The antibody Fv in this example covered a mixed surface on an ArsR family transcriptional regulator: a helical patch bearing tyrosines and basic side chains, and beside it two strands joined by an acidic, glycine-rich loop.

Target sequence: MCNDVSCKPPEDVPPNWLRLRNFVRALRFPTRWLIIRYIGNGSRSTREIYEYLIKKGEQLTKSGLYYHLSELKNAGIIEVAGYIEEGGGAPEKVWRLKTKKIVINLLETEEAGD

Starting Fv: VH: QVQLQQSGPRLVRPSQTLSLTCAISGDSVSSDDVLWSWIRQSPSRGLEWLGRTFFDLSEFNKYAVSVESRITVNPDTSRNQFTLQLNSVTPEDTALYYCARDYWEDFGYAYIDYWGQGTLVTVSS VL: QSALTQPASVSGSPGQSITISCTGTSSNIGKYDQVHWYQQHPDKAPKVLLYEVSNLASGVSSRFSGSKSGNTASLTISGLQAEDQADYHCQSYDSKNRWVFGGGTKLTVL

The two are predicted to dock like this:
């Protein structure tokens, strides 16, 4: 069994293992948990998230934040809720949680396709 | 490498509509990480920002106050281009027209990092 | 007239430093740090030199620098060279008129 999250899984891996693997890859960084908590039940712009993380003592660049947000988005954890403008700035992405809990059924059935 | 290739007429008569097209290569008009703008330049007024479009969201389109009643900027995602339409032109609209990409490296402040080749449009009888 | 005021022309000799001013109002340069500078050689499109007052665009010489104070932004070119002979344009965001440009400054290298 591949135990590196970057490895390709075996062909016969159950769908629930693939979902678990994808969420583990997205959520294994503490910084991403800070992002999730800061967004909470509301929404936060990319700038607000960056300023929050810097205030909490995180050492990250703008590109590092974009990578974290991309990974969370691709895992289906966050989504773009809209865009805002401030002064002459470009429309800035506003983020919200797409899901607030993850459920992995250890016992899979053939009903998953319905 | 981003490139902007302009096309459109070089002579337009007064009261008609000026239409220009900017074809994009090396980027996407439907990117929500950049903006697409039109600027013109004349000896009497220098550079003038005319307007911009963002992604496919027309509520974020912005236009210069001086032309906002006459201007439309639209993306065309199927052809990866964006257009300028300026209605009811007069000889004062004679200028060198540029399309442009607005980009930013930090949170929030766009500047123009790529320009089209320019199209000199004369408005005359 | 242009929303931002630049001198129509400035000149300098090779090796000297020169400064081009861009004066606006409290609705633009006095309010926002969204001040950009572009260089334009004859028959070419403008090229960004500085963004957000003082940040050098990629590939631009450190001989170019920018600052602002109150309602006036400044572009300084040190160690003036022949290839610096060009038009220079400032741009600012304005709370009422959106993006506005200066009238441009023609720099002559003597």
């Amino acid at each position: 069994m591949c135990n590196d999250v970057s490895c390709k899984p075996p062909e016969d891996v159950p769908p629930n293992w693939l979902r678990l693997r994808n969420f583990v890859r997205a959520l294994r960084f503490p910084t991403r948990w800070l992002i999730i908590r800061y967004i909470g039940n509301g929404s936060r712009s990319t700038r607000e998230i960056y300023e929050y993380l810097i205030k909490k003592g995180e050492q990250l660049t703008k590109s590092g934040l974009y990578y974290h947000l991309s990974e969370l988005k691709n895992a289906g954890i966050i989504e773009v809720a809209g865009y805002i403008e401030e002064g002459g700035g470009a429309p800035e992405k506003v983020w919200r949680l797409k899901t607030k809990k993850i459920v992995i059924n250890l016992l899979e059935t053939e009903e998953a396709g319905d | 490498q981003v490139q902007l290739q302009q096309s459109g007429p070089r002579l337009v008569r007064p009261s008609q509509t000026l239409s220009l097209t900017c074809a994009i290569s090396g980027d996407s008009v439907s990117s929500d990480d950049v903006l697409w703008s039109w600027i013109r330049q004349s000896p009497s007024r220098g550079l003038e920002w005319l307007g911009r479009t963002f992604f496919d969201l027309s509520e974020f389109n912005k236009y210069a106050v001086s032309v906002e009643s006459r201007i439309t900027v639209n993306p065309d995602t199927s052809r990866n281009q964006f257009t300028l339409q300026l209605n009811s032109v007069t000889p004062e609209d004679t200028a060198l027209y540029y399309c442009a990409r607005d980009y930013w490296e930090d949170f929030g402040y766009a500047y123009i990092d790529y320009w089209g080749q320019g199209t000199l449009v004369t408005v005359s009888s | 007239q242009s929303a931002l005021t630049q001198p129509a022309s400035v000149s300098g000799s090779p090796g000297q430093s020169i400064t081009i001013s861009c004066t606006g109002t409290s609705s633009n340069i006095g309010k926002y740090d969204q001040v950009h500078w572009y260089q334009q050689h004859p028959d070419k499109a403008p090229k960004v030199l500085l963004y957000e007052v003082s940040n050098l665009a990629s590939g631009v010489s450190s001989r170019f620098s920018g600052s602002k104070s109150g309602n006036t932004a400044s572009l300084t070119i040190s160690g003036l060279q022949a290839e610096d002979q060009a038009d220079y344009h400032c741009q600012s965001y304005d709370s009422k008129n959106r993006w506005v440009f200066g009238g441009g400054t023609k720099l002559t290298v003597l």

All structures and outcomes here came from computation, with a predicted interface deciding each verdict and nothing measured in an assay. Numbering is sequential along each chain. Binder residues carry VH or VL, and residues without a chain label belong to the target. Each step was compared with the parent sequence, the best design up to that point.

At the start, VH Phe54, VH Leu57 and VH Phe60 gathered around Tyr83. VH Asp32 and VH Asp33 formed salt bridges with Lys93, as did VH Arg52 and VH Lys62 with Glu85. In CDR-H3, VH Phe107 lay against the helical patch, while VH Gly108 shared a backbone hydrogen bond with Ala90.

The first step, VH p.Phe54Tyr/p.Tyr109Leu, was predicted to weaken binding. VH Phe54 in CDR-H2 had rested on Tyr83 and Pro91, whereas VH Tyr109 in CDR-H3 only grazed Gly89. An added hydroxyl may have suited that nonpolar contact poorly, but the variant could not be placed reliably, and either substitution could have been responsible.

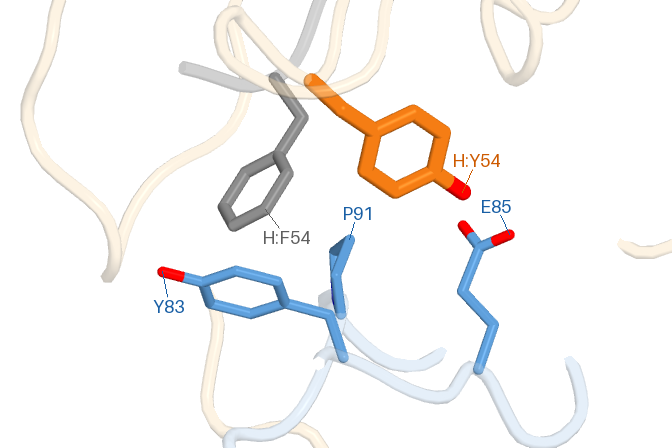
VH p.Phe54Tyr is overlaid on the parent pose near Tyr83, Glu85 and Pro91, with the old side chain gray, the new one orange and target residues blue. Each close-up shows one of several predicted models, with close polar atoms joined by dashes; only those that persist from model to model count as bonds in the text.

VH p.Arg52Tyr/p.Phe60Tyr, both in CDR-H2, was also expected to give a weaker binder. It removed a positive charge paired with Glu85 and added a hydroxyl to the ring touching Tyr83, Glu85 and Pro91. Losing the salt bridge was a plausible cost, though no trustworthy pose emerged to confirm it.

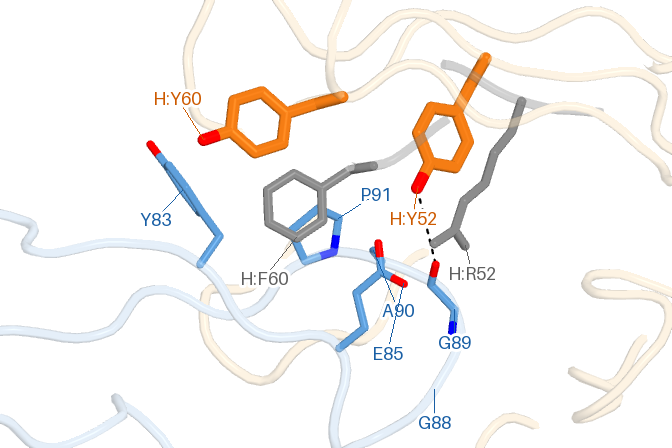
VH p.Arg52Tyr/p.Phe60Tyr is shown with Tyr83, Glu85 and the loop from Gly88 to Pro91.

VH p.Tyr109Asn/VL p.Lys31Arg was predicted to strengthen binding and became the parent sequence. The new residues did little directly: VH Asn109 held no lasting contact, and VL Arg31 in CDR-L1 just brushed Glu86. Elsewhere, VH Trp104 gained packing against Tyr83 and Lys93 and a hydrogen bond to the Pro91 backbone, while VH Asp32 let go of Tyr83 and Lys93. The benefit may therefore have come from an indirect resettling of CDR-H3.

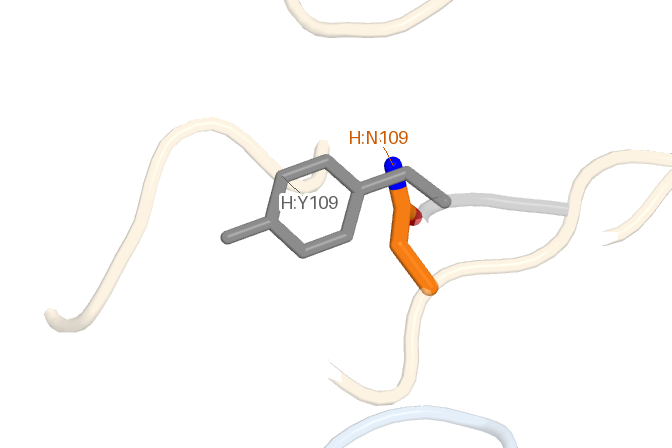
VH p.Tyr109Asn is shown with the old binder overlaid on the new pose and no target residue near enough to draw.

With VH p.Asp106Lys, predicted binding weakened. In the parent, this CDR-H3 aspartate had hydrogen-bonded to Thr46 and the Lys93 backbone while lying against Tyr66. Lysine still touched Tyr66 and Lys93, but it lost Thr46 and brought a positive charge close to that of Lys93. Repulsion and the missing hydrogen bonds probably both contributed.

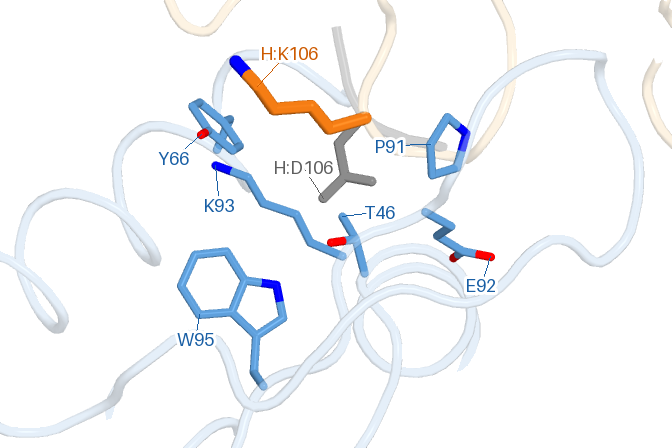
VH p.Asp106Lys appears among Thr46, Tyr66, Lys93 and Trp95.

A much weaker binder was expected from VH p.Arg52Phe/VL p.Ser95His. VH Arg52 had by now been donating a hydrogen bond to the Gly89 backbone, which a phenyl ring cannot do, while VL Ser95 in CDR-L3 had no stable contact. That cast suspicion on the VH substitution, although the variant's placement was too uncertain to tell.

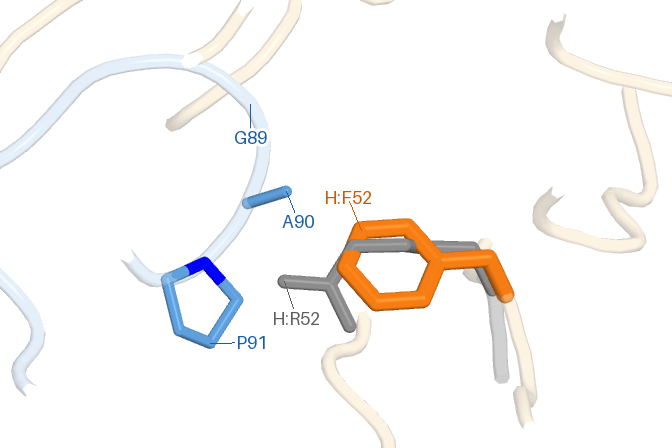
VH p.Arg52Phe is overlaid on the parent pose beside Gly89, Ala90 and Pro91.

VH p.Phe107Met, made alone, was predicted to strengthen binding and was carried forward. Methionine kept the contacts with Thr46, Arg47, Tyr50 and the target's Lys62, along with the backbone hydrogen bond to Arg47, and exchanged Leu65 for Tyr66. Its flexible, nonpolar chain may have fitted the helical patch better than a rigid ring. VL Asn97 also gained packing and a hydrogen bond at Gly89.

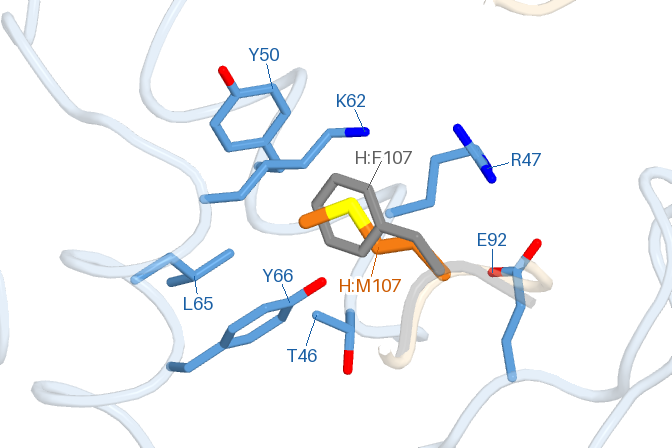
VH p.Phe107Met is shown with the target's Thr46, Arg47, Tyr50, Lys62, Leu65 and Tyr66.

VH p.Ala110Pro/VL p.Tyr93Leu weakened modelled binding. Proline in CDR-H3 pressed against Gly89 and Ala90, where alanine had hardly reached Ala90, and leucine in CDR-L3 kept the tyrosine's contacts with Gly88 and Gly89. However, the pose shifted. VH Asp32 regained its original partners, but VH Lys62 lost Glu85, and VH Trp104 lost its Tyr83 contact and Pro91 hydrogen bond. Extra local packing apparently did not repay the disturbance.

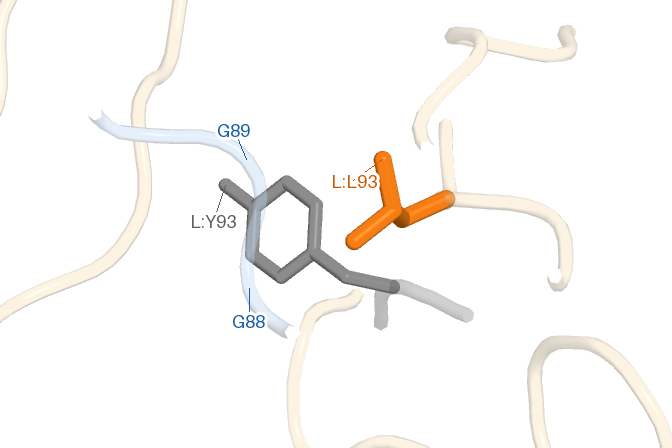
VL p.Tyr93Leu appears next to Gly88 and Gly89.

The next step, VH p.Asp106Met/VL p.Asn97Val, was expected to yield a weaker binder. Methionine reached further, to Leu69 and Trp95, but could hydrogen-bond only through its backbone. In CDR-L3, VL Asn97 had bonded to Glu85 and the backbone of Gly87, Gly88 and Gly89, whereas valine made no persistent contact. Both substitutions gave up polar side chains, and their costs could not be separated.

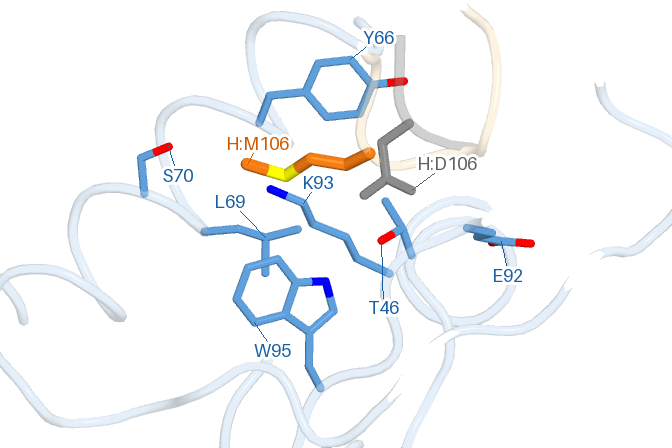
VH p.Asp106Met is drawn with Thr46, Tyr66, Leu69, Lys93 and Trp95.

VH p.Trp104Gln/p.Gly108Arg was predicted to weaken binding greatly, and no dependable pose was found. The tryptophan had spread over Tyr83, Pro91 and Lys93, and the glycine had met Ala90 backbone to backbone. Lost packing, a bulky arginine at that close approach, or both could have been the cause.

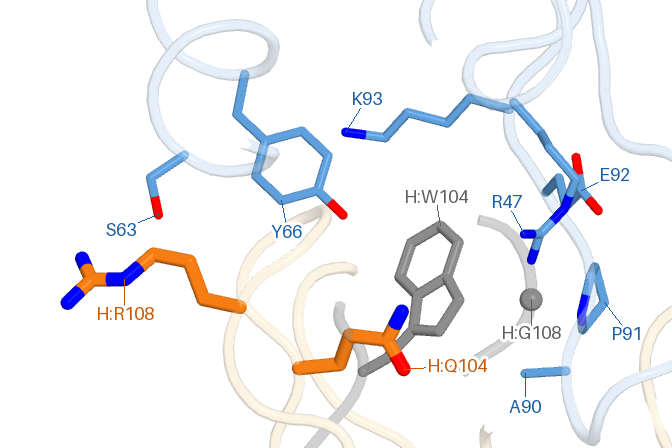
VH p.Trp104Gln/p.Gly108Arg is overlaid on the parent pose near Arg47, Tyr66, Ala90, Pro91 and Lys93.

VH p.Val34Ala/p.Glu105Asp was expected to be a stronger binder and became the parent sequence. VH position 34, in CDR-H1, made no sustained contact with either side chain. In CDR-H3, the glutamate had only skimmed Tyr66, but the shorter aspartate packed against it and formed a hydrogen bond. VH Asp32 also gained a salt bridge to Lys73. A better-placed carboxylate was the likeliest explanation, though the substitutions were not tested apart.

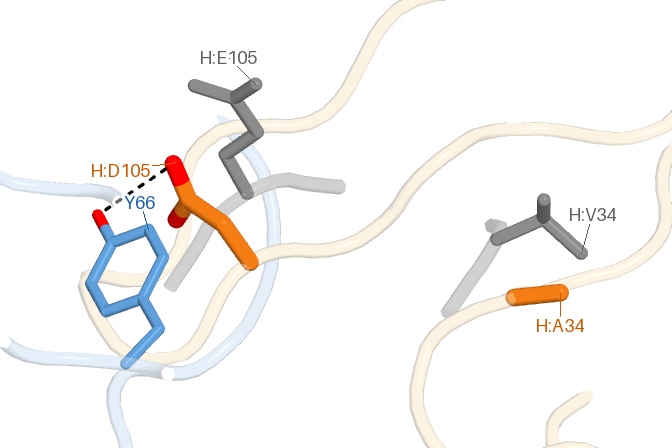
VH p.Val34Ala/p.Glu105Asp is shown with Tyr66.

Predicted binding weakened sharply with VH p.Arg52Trp/p.Asp106Trp. VH Trp52 kept the hydrogen bond to Gly89 and added contact with Pro91, and VH Trp106 reached Leu69. Yet the salt bridge that VH Asp106 now made with Lys93 disappeared, and VH Asp105 lost Tyr66. More aromatic surface seemed a poor trade for those polar interactions.

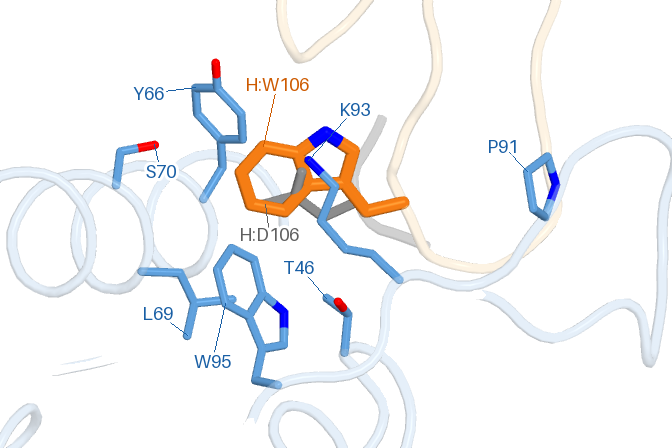
VH p.Asp106Trp appears among Thr46, Tyr66, Leu69, Lys93 and Trp95.

VH p.Gly108Asn alone was expected to make a far weaker binder. Asparagine retained the backbone bond with Ala90, added a hydrogen bond to Gly87 and touched Glu92. Further away, VH Asp32 lost its bonds to Lys73 and Lys93, and VH Asp105 exchanged its Tyr66 hydrogen bond for a salt bridge to the target's Lys62. Making room for a side chain here probably unsettled the wider interface.

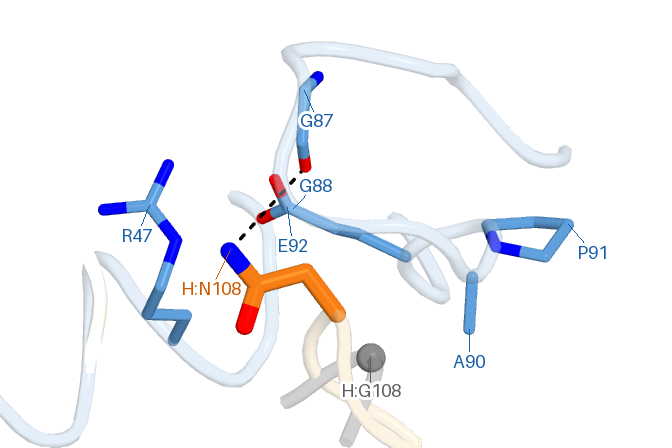
VH p.Gly108Asn is shown near Arg47, Gly87, Ala90 and Glu92, with the old binder overlaid on the new pose.

VH p.Asp106Trp/VL p.Asn97Tyr was predicted to weaken binding severely. As with the earlier tryptophan at this position, the Lys93 salt bridge vanished and VH Asp105 parted from Tyr66. VL Tyr97 leaned on Gly88 without the asparagine's hydrogen bonds to the loop backbone. The repeated pattern suggested that VH position 106 preferred a small acid, though tryptophan was never tried alone.

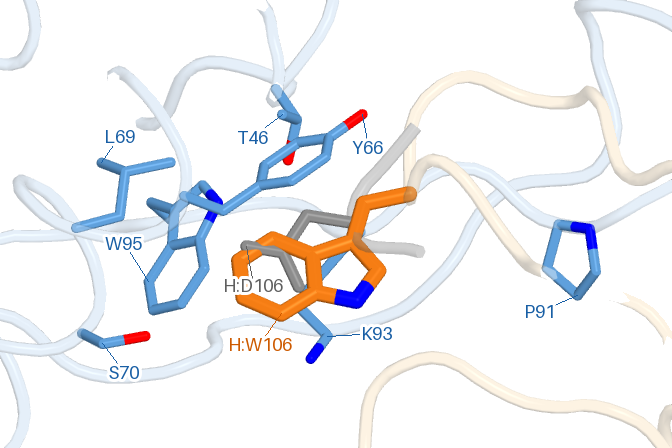
VH p.Asp106Trp is drawn beside Thr46, Tyr66, Ser70, Lys93 and Trp95.

For VH p.Arg52His/p.Met107Ile, the prediction was a much weaker binder, with no reliable pose. Histidine may have been too short to reach Gly89 as arginine had, and branched isoleucine may have followed the helical patch less well than methionine. Neither idea could be checked against contacts.

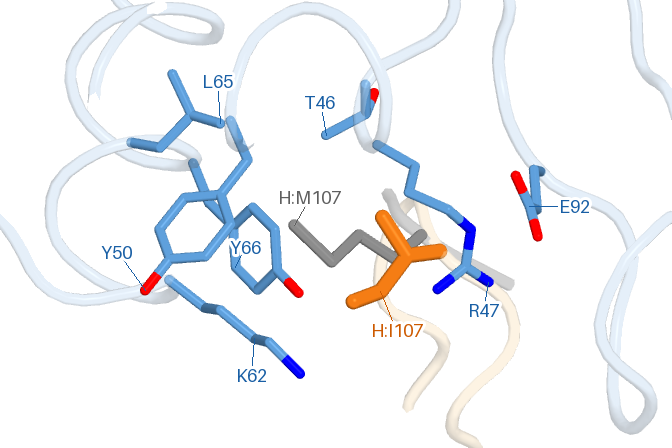
VH p.Met107Ile is shown with the target's Thr46, Arg47, Tyr50, Lys62 and Tyr66.

VH p.Asp56Pro/p.Trp104Met was predicted to strengthen binding and was kept. In CDR-H2, proline settled against Tyr83, where aspartate had made no regular contact. Methionine gave up the tryptophan's hydrogen bond and its contacts with Tyr83 and Lys93, lying instead on Ala90 and Pro91. VH Phe54 returned to Tyr83, and VH Asp33 formed a salt bridge with Lys93. The slimmer side chain may have made room for these neighbours, but the credit belonged to the pair.

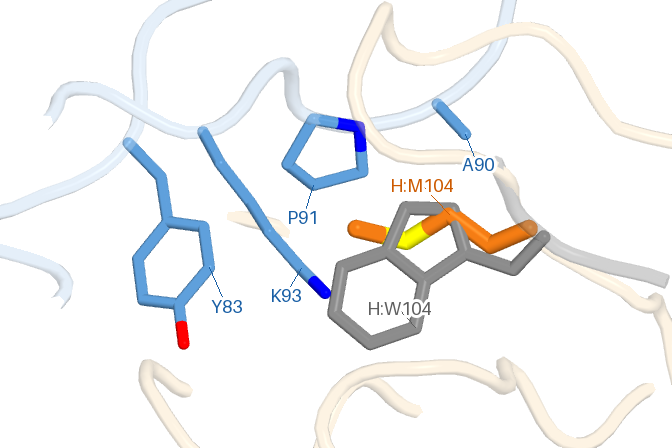
VH p.Trp104Met appears with Tyr83, Ala90, Pro91 and Lys93.

That design was the best overall and was expected to be a far stronger binder than the starting Fv. It carried VH p.Val34Ala/p.Asp56Pro/p.Trp104Met/p.Glu105Asp/p.Phe107Met/p.Tyr109Asn and VL p.Lys31Arg.

Final Fv: VH: QVQLQQSGPRLVRPSQTLSLTCAISGDSVSSDDALWSWIRQSPSRGLEWLGRTFFPLSEFNKYAVSVESRITVNPDTSRNQFTLQLNSVTPEDTALYYCARDYMDDMGNAYIDYWGQGTLVTVSS VL: QSALTQPASVSGSPGQSITISCTGTSSNIGRYDQVHWYQQHPDKAPKVLLYEVSNLASGVSSRFSGSKSGNTASLTISGLQAEDQADYHCQSYDSKNRWVFGGGTKLTVL

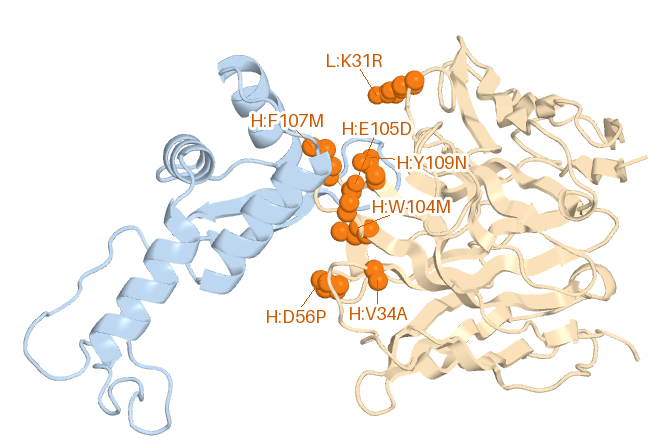
The final complex is shown with the target pale blue, the binder pale orange and side chains that differ from the start as orange spheres.

Taken together, the predictions favored an interface centred on CDR-H3: methionine at VH 104 over Ala90 and Pro91, aspartate at VH 105 for Tyr66 and at VH 106 for Thr46 and Lys93, flexible methionine at VH 107 on the helical patch, and glycine at VH 108. Around that core, they favored nonpolar CDR-H2 side chains on Tyr83, CDR-H1 aspartates facing Lys73 and Lys93, VH Lys62 opposite Glu85, and a small hydrogen-bonding residue at VL 97 for the glycine-rich loop.

They disfavored a positive charge at VH 106 and added bulk at VH 108. Replacing VH Arg52 or VL Asn97, or putting a large hydrophobic residue at VH 106, also fared poorly every time, though only ever in paired substitutions. Extra contact was generally not worth having when it displaced the polar interactions of CDR-H3 with Tyr66 and Lys93.